User: The target is a MarR family transcriptional regulator from Xanthomonadales: MKQADKPHRTMKQPDPLPPAQPLTLQLETFVPYQLSVLSNRVSQAISAEYYRRFGLVMTEWRTMCVLGRYPGLSAGEVAEQTAMDKVAVSRAVARLLERGLVSRDIHGDDRRRSVLALSEKGRDLHDTVAPLVLECERRLLSVLDESEVAQLHALMQRLAGSGMDNLLAGLKDAPVSPVSSADRNPPLG

The starting minibinder is: MTPEEKKFAKEFEEQVAALMAYAKAQGLTEDEIIYLVVFADNQGALSSDEKGMEEILAKFRAQ

The predicted pose of the binder on its target:
Amino acid sequence: MKQADKPHRTMKQPDPLPPAQPLTLQLETFVPYQLSVLSNRVSQAISAEYYRRFGLVMTEWRTMCVLGRYPGLSAGEVAEQTAMDKVAVSRAVARLLERGLVSRDIHGDDRRRSVLALSEKGRDLHDTVAPLVLECERRLLSVLDESEVAQLHALMQRLAGSGMDNLLAGLKDAPVSPVSSADRNPPLG
Amino acid sequence: MTPEEKKFAKEFEEQVAALMAYAKAQGLTEDEIIYLVVFADNQGALSSDEKGMEEILAKFRAQ
């Protein structure tokens, strides 16, 4: 992390320079924490904008977005698509149904499977909110030039792909998976 | 809607109303109240009891 990898210890031999206490996590430079904080703050700011105008909270908006792209999903499938907690999705679906923004349809004669779709009102609201959300993104990214935005995309994709592969491969030898402490990530959320 | 879904929607409305009233009594502006509600919802921490609302507000002010 800081100045050095965790130095090994020898018998009685003092380390030439201890790492800055290998036990000390400095959150200011710990990328997973930085990502979690930025994501939370951005999401809160953007959702405050559409909540103020439409009374729509983040889990409802995300559910609407997924159903707009993939109509005919169950609540469980929405949770999978969004990586959101299943209870949170169930609550969002209930609120969207009550507001008439989502409709439920019995899939054929299989009444055990209830599928969801945006209603006409829900689609109209989605199309009204989407430009607002995109403008929020544009303002956030305005401090970056086009090259920096492209680099940001590429870096995030590399971390999500091979970075995660490396992380998980290294953890197969560890007694405890750091990924299980993903409570710094929304549970997601 | 199922009875459970109706219950969830009613609980949400009650929790938001309680938090807004609590925040107004604490002197928050209308904009701050909106941000607090969104913050609480994003944290999965909406609550209608006073201790829960006090904790949410403290977290909000600490960010």
């Amino acid at each position: 992390m800081k100045q050095a990898d965790k130095p090994h210890r020898t018998m009685k031999q003092p380390d030439p320079l201890p790492p800055a206490q290998p036990l000390t996590l400095q959150l200011e430079t710990f990328v997973p924490y930085q990502l979690s904080v930025l994501s939370n703050r951005v999401s809160q700011a953007i959702s405050a904008e559409y909540y103020r105008r439409f009374g729509l909270v983040m889990t409802e908006w995300r559910t609407m977005c997924v159903l707009g792209r993939y109509p005919g999903l169950s609540a469980g499938e929405v949770a999978e698509q969004t990586a959101m907690d299943k209870v949170a999705v169930s609550r969002a679906v209930a609120r969207l149904l009550e507001r008439g923004l989502v409709s439920r349809d019995i899939h054929g004669d299989d009444r055990r499977r209830s599928v969801l779709a945006l209603s006409e009102k829900g689609r109209d609201l989605h199309d009204t909110v989407a430009p607002l959300v995109l403008e929020c993104e544009r303002r956030l990214l305005s401090v970056l030039d086009e090259s920096e935005v492209a680099q940001l995309h590429a870096l995030m994709q590399r971390l999500a792909g091979s970075g995660m592969d490396n992380l998980l491969a290294g953890l197969k030898d560890a007694p405890v998976s750091p990924v299980s402490s993903a409570d710094r990530n929304p549970p997601l959320g | 809607m199922t009875p459970e879904e109706k219950k969830f929607a009613k609980e949400f409305e009650e929790q938001v109303a309680a938090l807004m009233a609590y925040a107004k009594a604490q002197g928050l502006t209308e904009d701050e109240i909106i941000y607090l509600v969104v913050f609480a919802d994003n944290q999965g921490a909406l609550s209608s009891d006073e201790k829960g609302m006090e904790e949410i507000l403290a977290k909000f002010r600490a960010q």

Where does it sit?

Advisor: Its first helix lies along target Arg91, Ala94, Arg95 and Glu98, near Arg104. Its second covers the target helix from Gln44 to Arg52 and reaches Val57 and Met58. Every structure and binding verdict here comes from computation rather than measurement. Each mutant of the binder is built on and compared with the reference, the best design so far.

User: What do methionine 1 to histidine and asparagine 42 to tyrosine do?

Advisor: Predicted binding is about the same, so the reference stays. At the binder's tip, His1 keeps target Leu97 and Glu98 but loses Ala94. In the second helix, Tyr42 keeps target Met58 and adds a hydrogen bond to Asn40. Loss and gain may cancel.

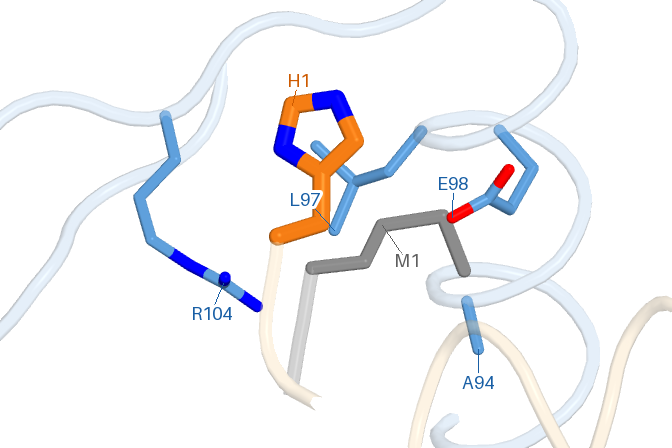
Methionine 1 to histidine near target Ala94, Leu97 and Glu98, with the old side chain gray, the new one orange and target residues blue. Only one of the repeated predictions is pictured each time, with dashes for its possible hydrogen bonds; the discussion ignores those that don't recur across predictions.

User: And phenylalanine 8 to lysine with isoleucine 34 to glutamate?

Advisor: This mutant is expected to be a far weaker binder, with no reliable placement. Phe8, in the first helix, rests on target Ser90, Arg91 and Ala94, and Ile34, in the second, on Arg52. Both hydrophobic groups become charged, and Arg91 may repel the lysine.

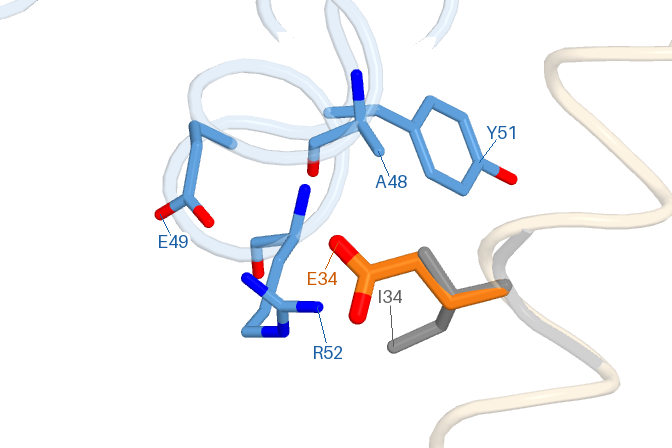
Isoleucine 34 to glutamate, overlaid on the reference pose near target Tyr51 and Arg52.

User: What about glutamate 5 to asparagine and phenylalanine 39 to aspartate?

Advisor: They are predicted to diminish binding sharply, leaving the pose uncertain. Neutral asparagine cannot reproduce the first-helix salt bridge from Glu5 to target Arg104, and aspartate removes the second-helix ring that touches target Gln44. Either could matter.

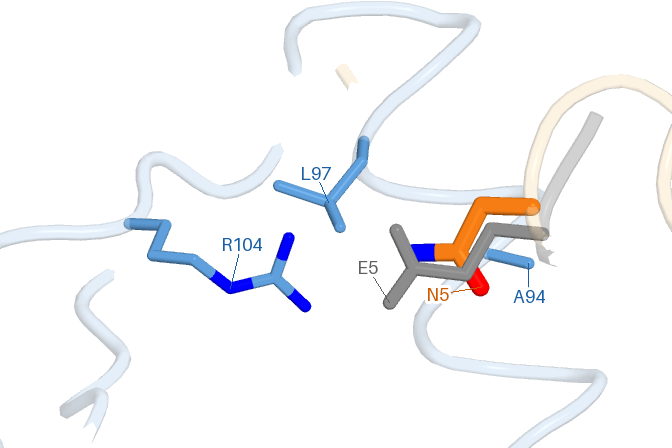
Glutamate 5 to asparagine, overlaid on the reference pose near target Ala94 and Arg104.

User: Asparagine 42 to glutamine, plus glutamine 63 to serine?

Advisor: The mutant is expected to be a stronger binder and becomes the reference. Gln42 retains target Met58 and, being longer, also packs against and hydrogen-bonds to Gln44. At the binder's tail, Gln63 only grazes that glutamine, and Ser63 has no lasting contact. The new bond is a plausible explanation, though the mutations are not separated.

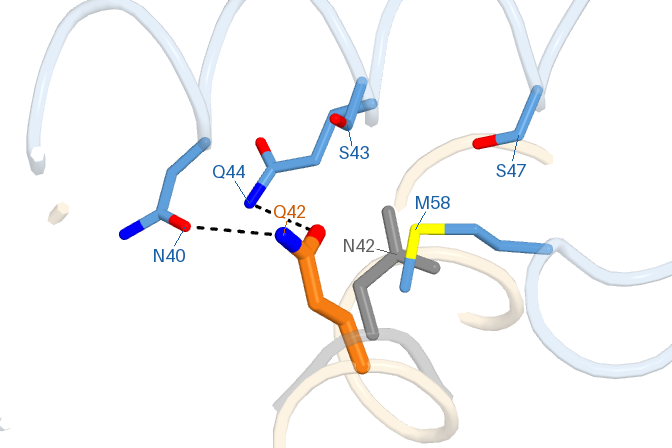
Asparagine 42 to glutamine near target Ser43, Gln44 and Met58.

User: How do glutamate 5 to methionine and phenylalanine 12 to serine fare?

Advisor: A much weaker binder is expected, and no dependable pose emerges. Methionine lacks the charge to pair with target Arg104. Serine is probably too small to replace Phe12, whose ring extends from the first helix to target Val57 and Arg95.

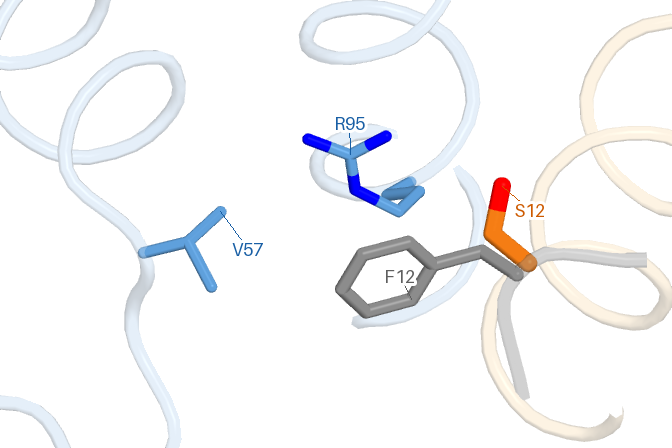
Phenylalanine 12 to serine, overlaid on the reference pose near target Val57 and Arg95.

User: And phenylalanine 12 to tyrosine with aspartate 31 to tyrosine?

Advisor: The pair is predicted to diminish binding greatly. Tyr12 holds target Arg95 but loses Val57. In the second helix, Asp31's salt bridge to target Arg52 gives way to a tyrosine that merely brushes Glu49. Binder Val38 also loses target Gln44, so both helices give up contacts.

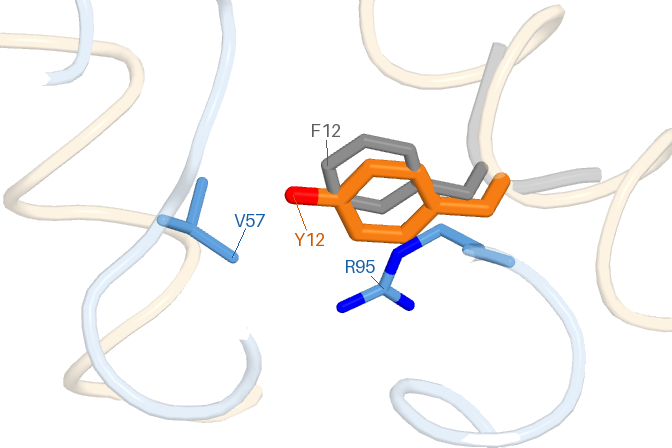
Phenylalanine 12 to tyrosine near target Val57 and Arg95.

User: What of methionine 1 to lysine and glutamine 42 to serine?

Advisor: Expect a far weaker binder, whose position is unresolved. Lysine brings charge to where Met1 lies on target Ala94, Leu97 and Glu98, and serine is probably too short for Gln42's bond to target Gln44.

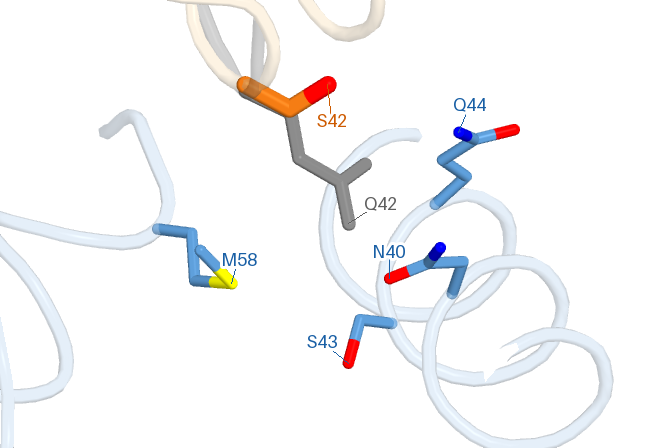
Glutamine 42 to serine, overlaid on the reference pose near target Gln44 and Met58.

User: Glutamate 5 to serine, together with aspartate 31 to tyrosine?

Advisor: These are predicted to diminish binding severely, with no trustworthy pose. They remove the acids that pair with target Arg104 and Arg52, plausibly freeing both helices at once.

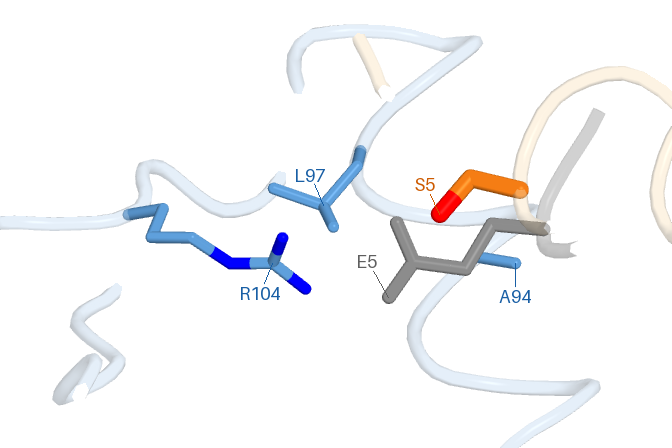
Glutamate 5 to serine near target Ala94, Leu97 and Arg104.

User: What happens with methionine 1 to asparagine and alanine 9 to lysine?

Advisor: The mutant is expected to be a much weaker binder and cannot be placed confidently. Asparagine offers little hydrophobic surface to target Leu97. Ala9, in the first helix, sits against target Arg95 and Glu98, where lysine could pair with the acid but might be crowded or repelled by the arginine.

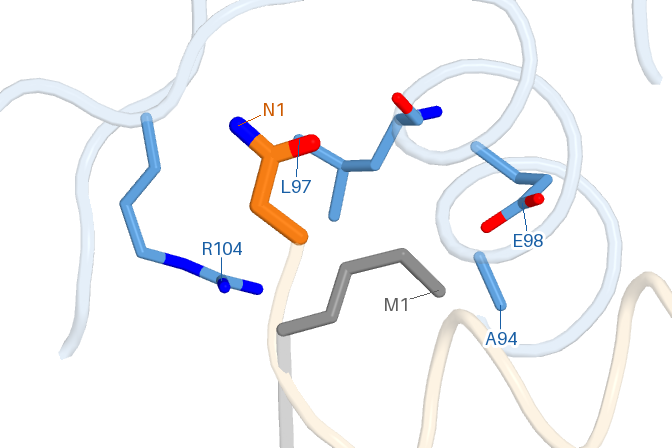
Methionine 1 to asparagine, overlaid on the reference pose near target Ala94, Leu97 and Glu98.

User: And phenylalanine 12 to leucine with aspartate 31 to glutamate?

Advisor: They are predicted to diminish binding by a large margin. Glu31 preserves the bridge to target Arg52, while Leu12 keeps Arg95 but misses Val57. Binder Phe8 and Ala9 pick up target Ser90 and Ala94, but binder Glu13 nears the like charge of target Glu98. That repulsion and the lost valine contact may outweigh the gains.

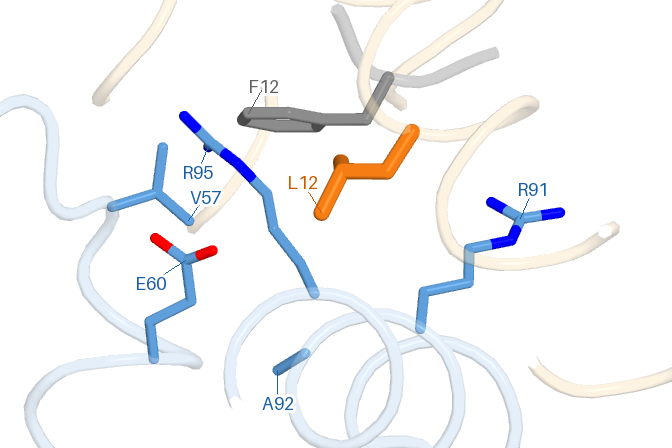
Phenylalanine 12 to leucine near target Val57, Arg91 and Arg95.

User: How about valine 38 to isoleucine and aspartate 41 to arginine?

Advisor: The prediction is a far weaker binder without a settled pose. Both lie in the second helix. Val38 nestles among target Gln44, Ser47 and Tyr51, perhaps with no room to grow, while arginine adds bulk and reverses the charge where Asp41 meets target Val57.

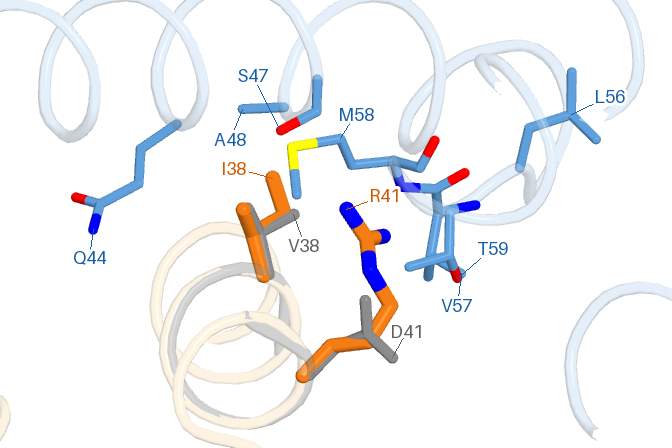
Valine 38 to isoleucine and aspartate 41 to arginine, overlaid on the reference pose near target Gln44, Ser47 and Val57.

User: Methionine 1 to aspartate and glutamate 5 to aspartate?

Advisor: Together they are predicted to diminish binding steeply, and the placement is unreliable. Asp1 would put an acid near target Glu98. Asp5 keeps its charge but may fall short of target Arg104.

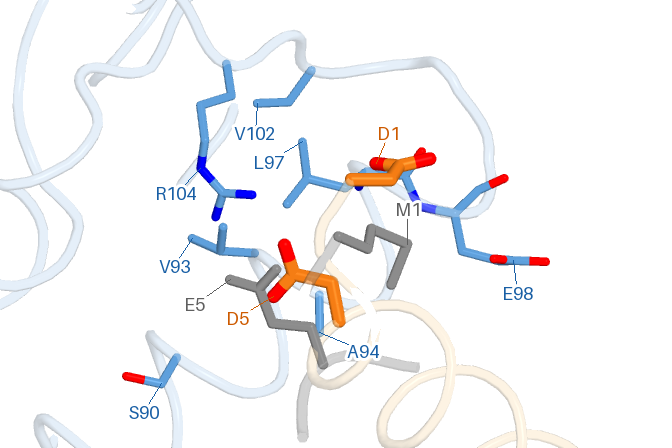
Methionine 1 to aspartate and glutamate 5 to aspartate, overlaid on the reference pose near target Leu97, Glu98 and Arg104.

User: What do phenylalanine 8 to glutamate and aspartate 31 to methionine give?

Advisor: A weaker binder is expected. Glu8 replaces the ring on target Arg91 with a salt bridge and also touches Ala94, while Met31 contacts target Arg52 without the charge pairing. Binder Val38 gains target Ala48, and binder Tyr35 loses Ala45. The new bridge apparently does not cover the losses.

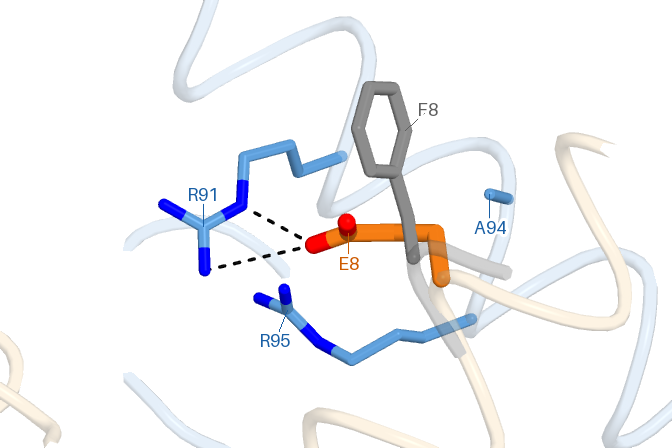
Phenylalanine 8 to glutamate near target Arg91 and Ala94.

User: And aspartate 41 to glutamate with methionine 53 to isoleucine?

Advisor: This pair is predicted to boost binding, and both mutations enter the reference. Glu41 keeps target Val57 and reaches further, hydrogen-bonding to the backbone of Met58 and Thr59 and to the Thr59 side chain. A carboxylate suits such a cluster of donors. Position 53, in the third helix, has no steady target contact either way, though an indirect contribution remains possible.

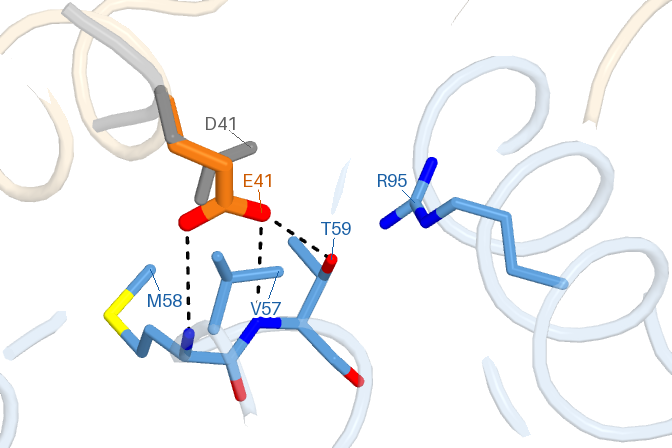
Aspartate 41 to glutamate near target Val57, Met58 and Thr59.

User: Alanine 9 to threonine, plus glycine 44 to asparagine?

Advisor: The mutant is expected to be a stronger binder, so it takes over as the reference. Thr9 touches target Arg95 and Glu98 just as alanine does. In a binder loop, Asn44 skims target Asp85 and Ala88, where glycine has no steady contact. These small differences do not clearly explain the gain.

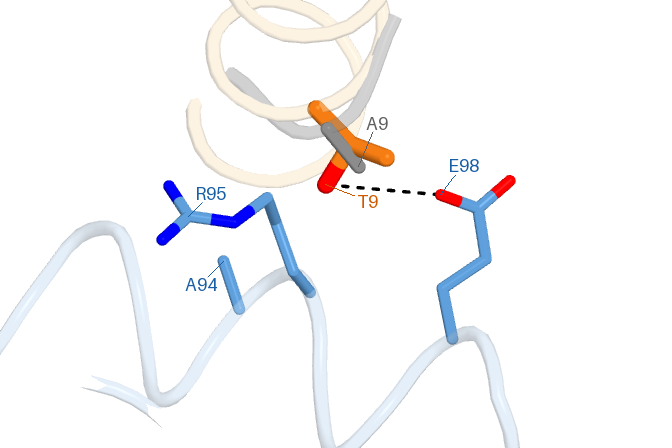
Alanine 9 to threonine near target Arg95 and Glu98.

User: What about phenylalanine 8 to tyrosine and phenylalanine 12 to valine?

Advisor: They are predicted to diminish binding heavily. Tyr8 still lies on target Arg91, but Val12 keeps only Arg95, losing Val57. The binder shifts, and its Glu41 loses the backbone bonds to target Met58 and Thr59. The ring at 12 may help hold that neighboring network in place.

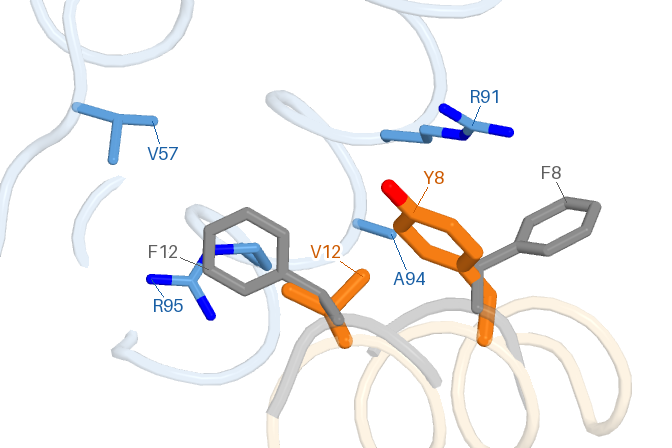
Phenylalanine 12 to valine and phenylalanine 8 to tyrosine near target Val57, Arg91 and Arg95.

User: Which design comes out best?

Advisor: The one carrying Thr9, Glu41, Gln42, Asn44, Ile53 and Ser63. It has a confidently modelled interface and is expected to be a far stronger binder than the start: MTPEEKKFTKEFEEQVAALMAYAKAQGLTEDEIIYLVVFAEQQNALSSDEKGIEEILAKFRAS

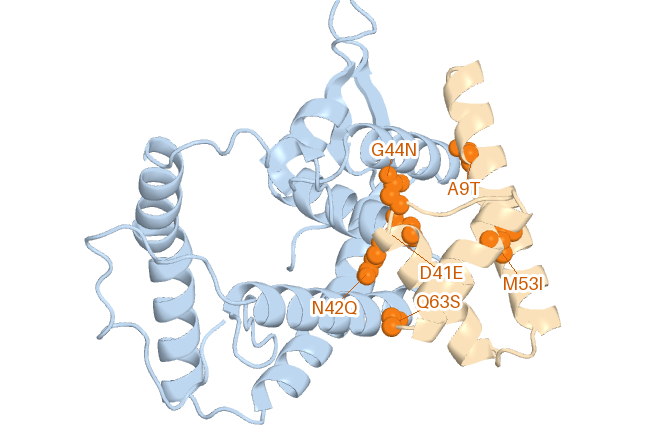
The final complex, with the target pale blue, the binder pale orange and side chains that differ from the start as orange spheres.

User: So what does this target want from a binder?

Advisor: The predictions favor acids at binder positions 5 and 31, facing target Arg104 and Arg52, and phenylalanine at 12, spanning Val57 and Arg95. They also favor the reach of glutamate at 41, toward the target backbone at Met58 and Thr59, and glutamine at 42, beside Ser43 and Gln44. The binder's Met1, Phe8 and a small residue at 9 line the target helix from Arg91 to Glu98, while its Met20, Ile34, Val37 and Val38 gather around target Tyr51.

They argue against removing those acids, shortening Glu5, charging the hydrophobic contacts, or placing long basic residues at 9 or 41. Even tyrosine or leucine at 12 loses target Val57. Because every mutation comes paired with another, each single-position preference remains an inference.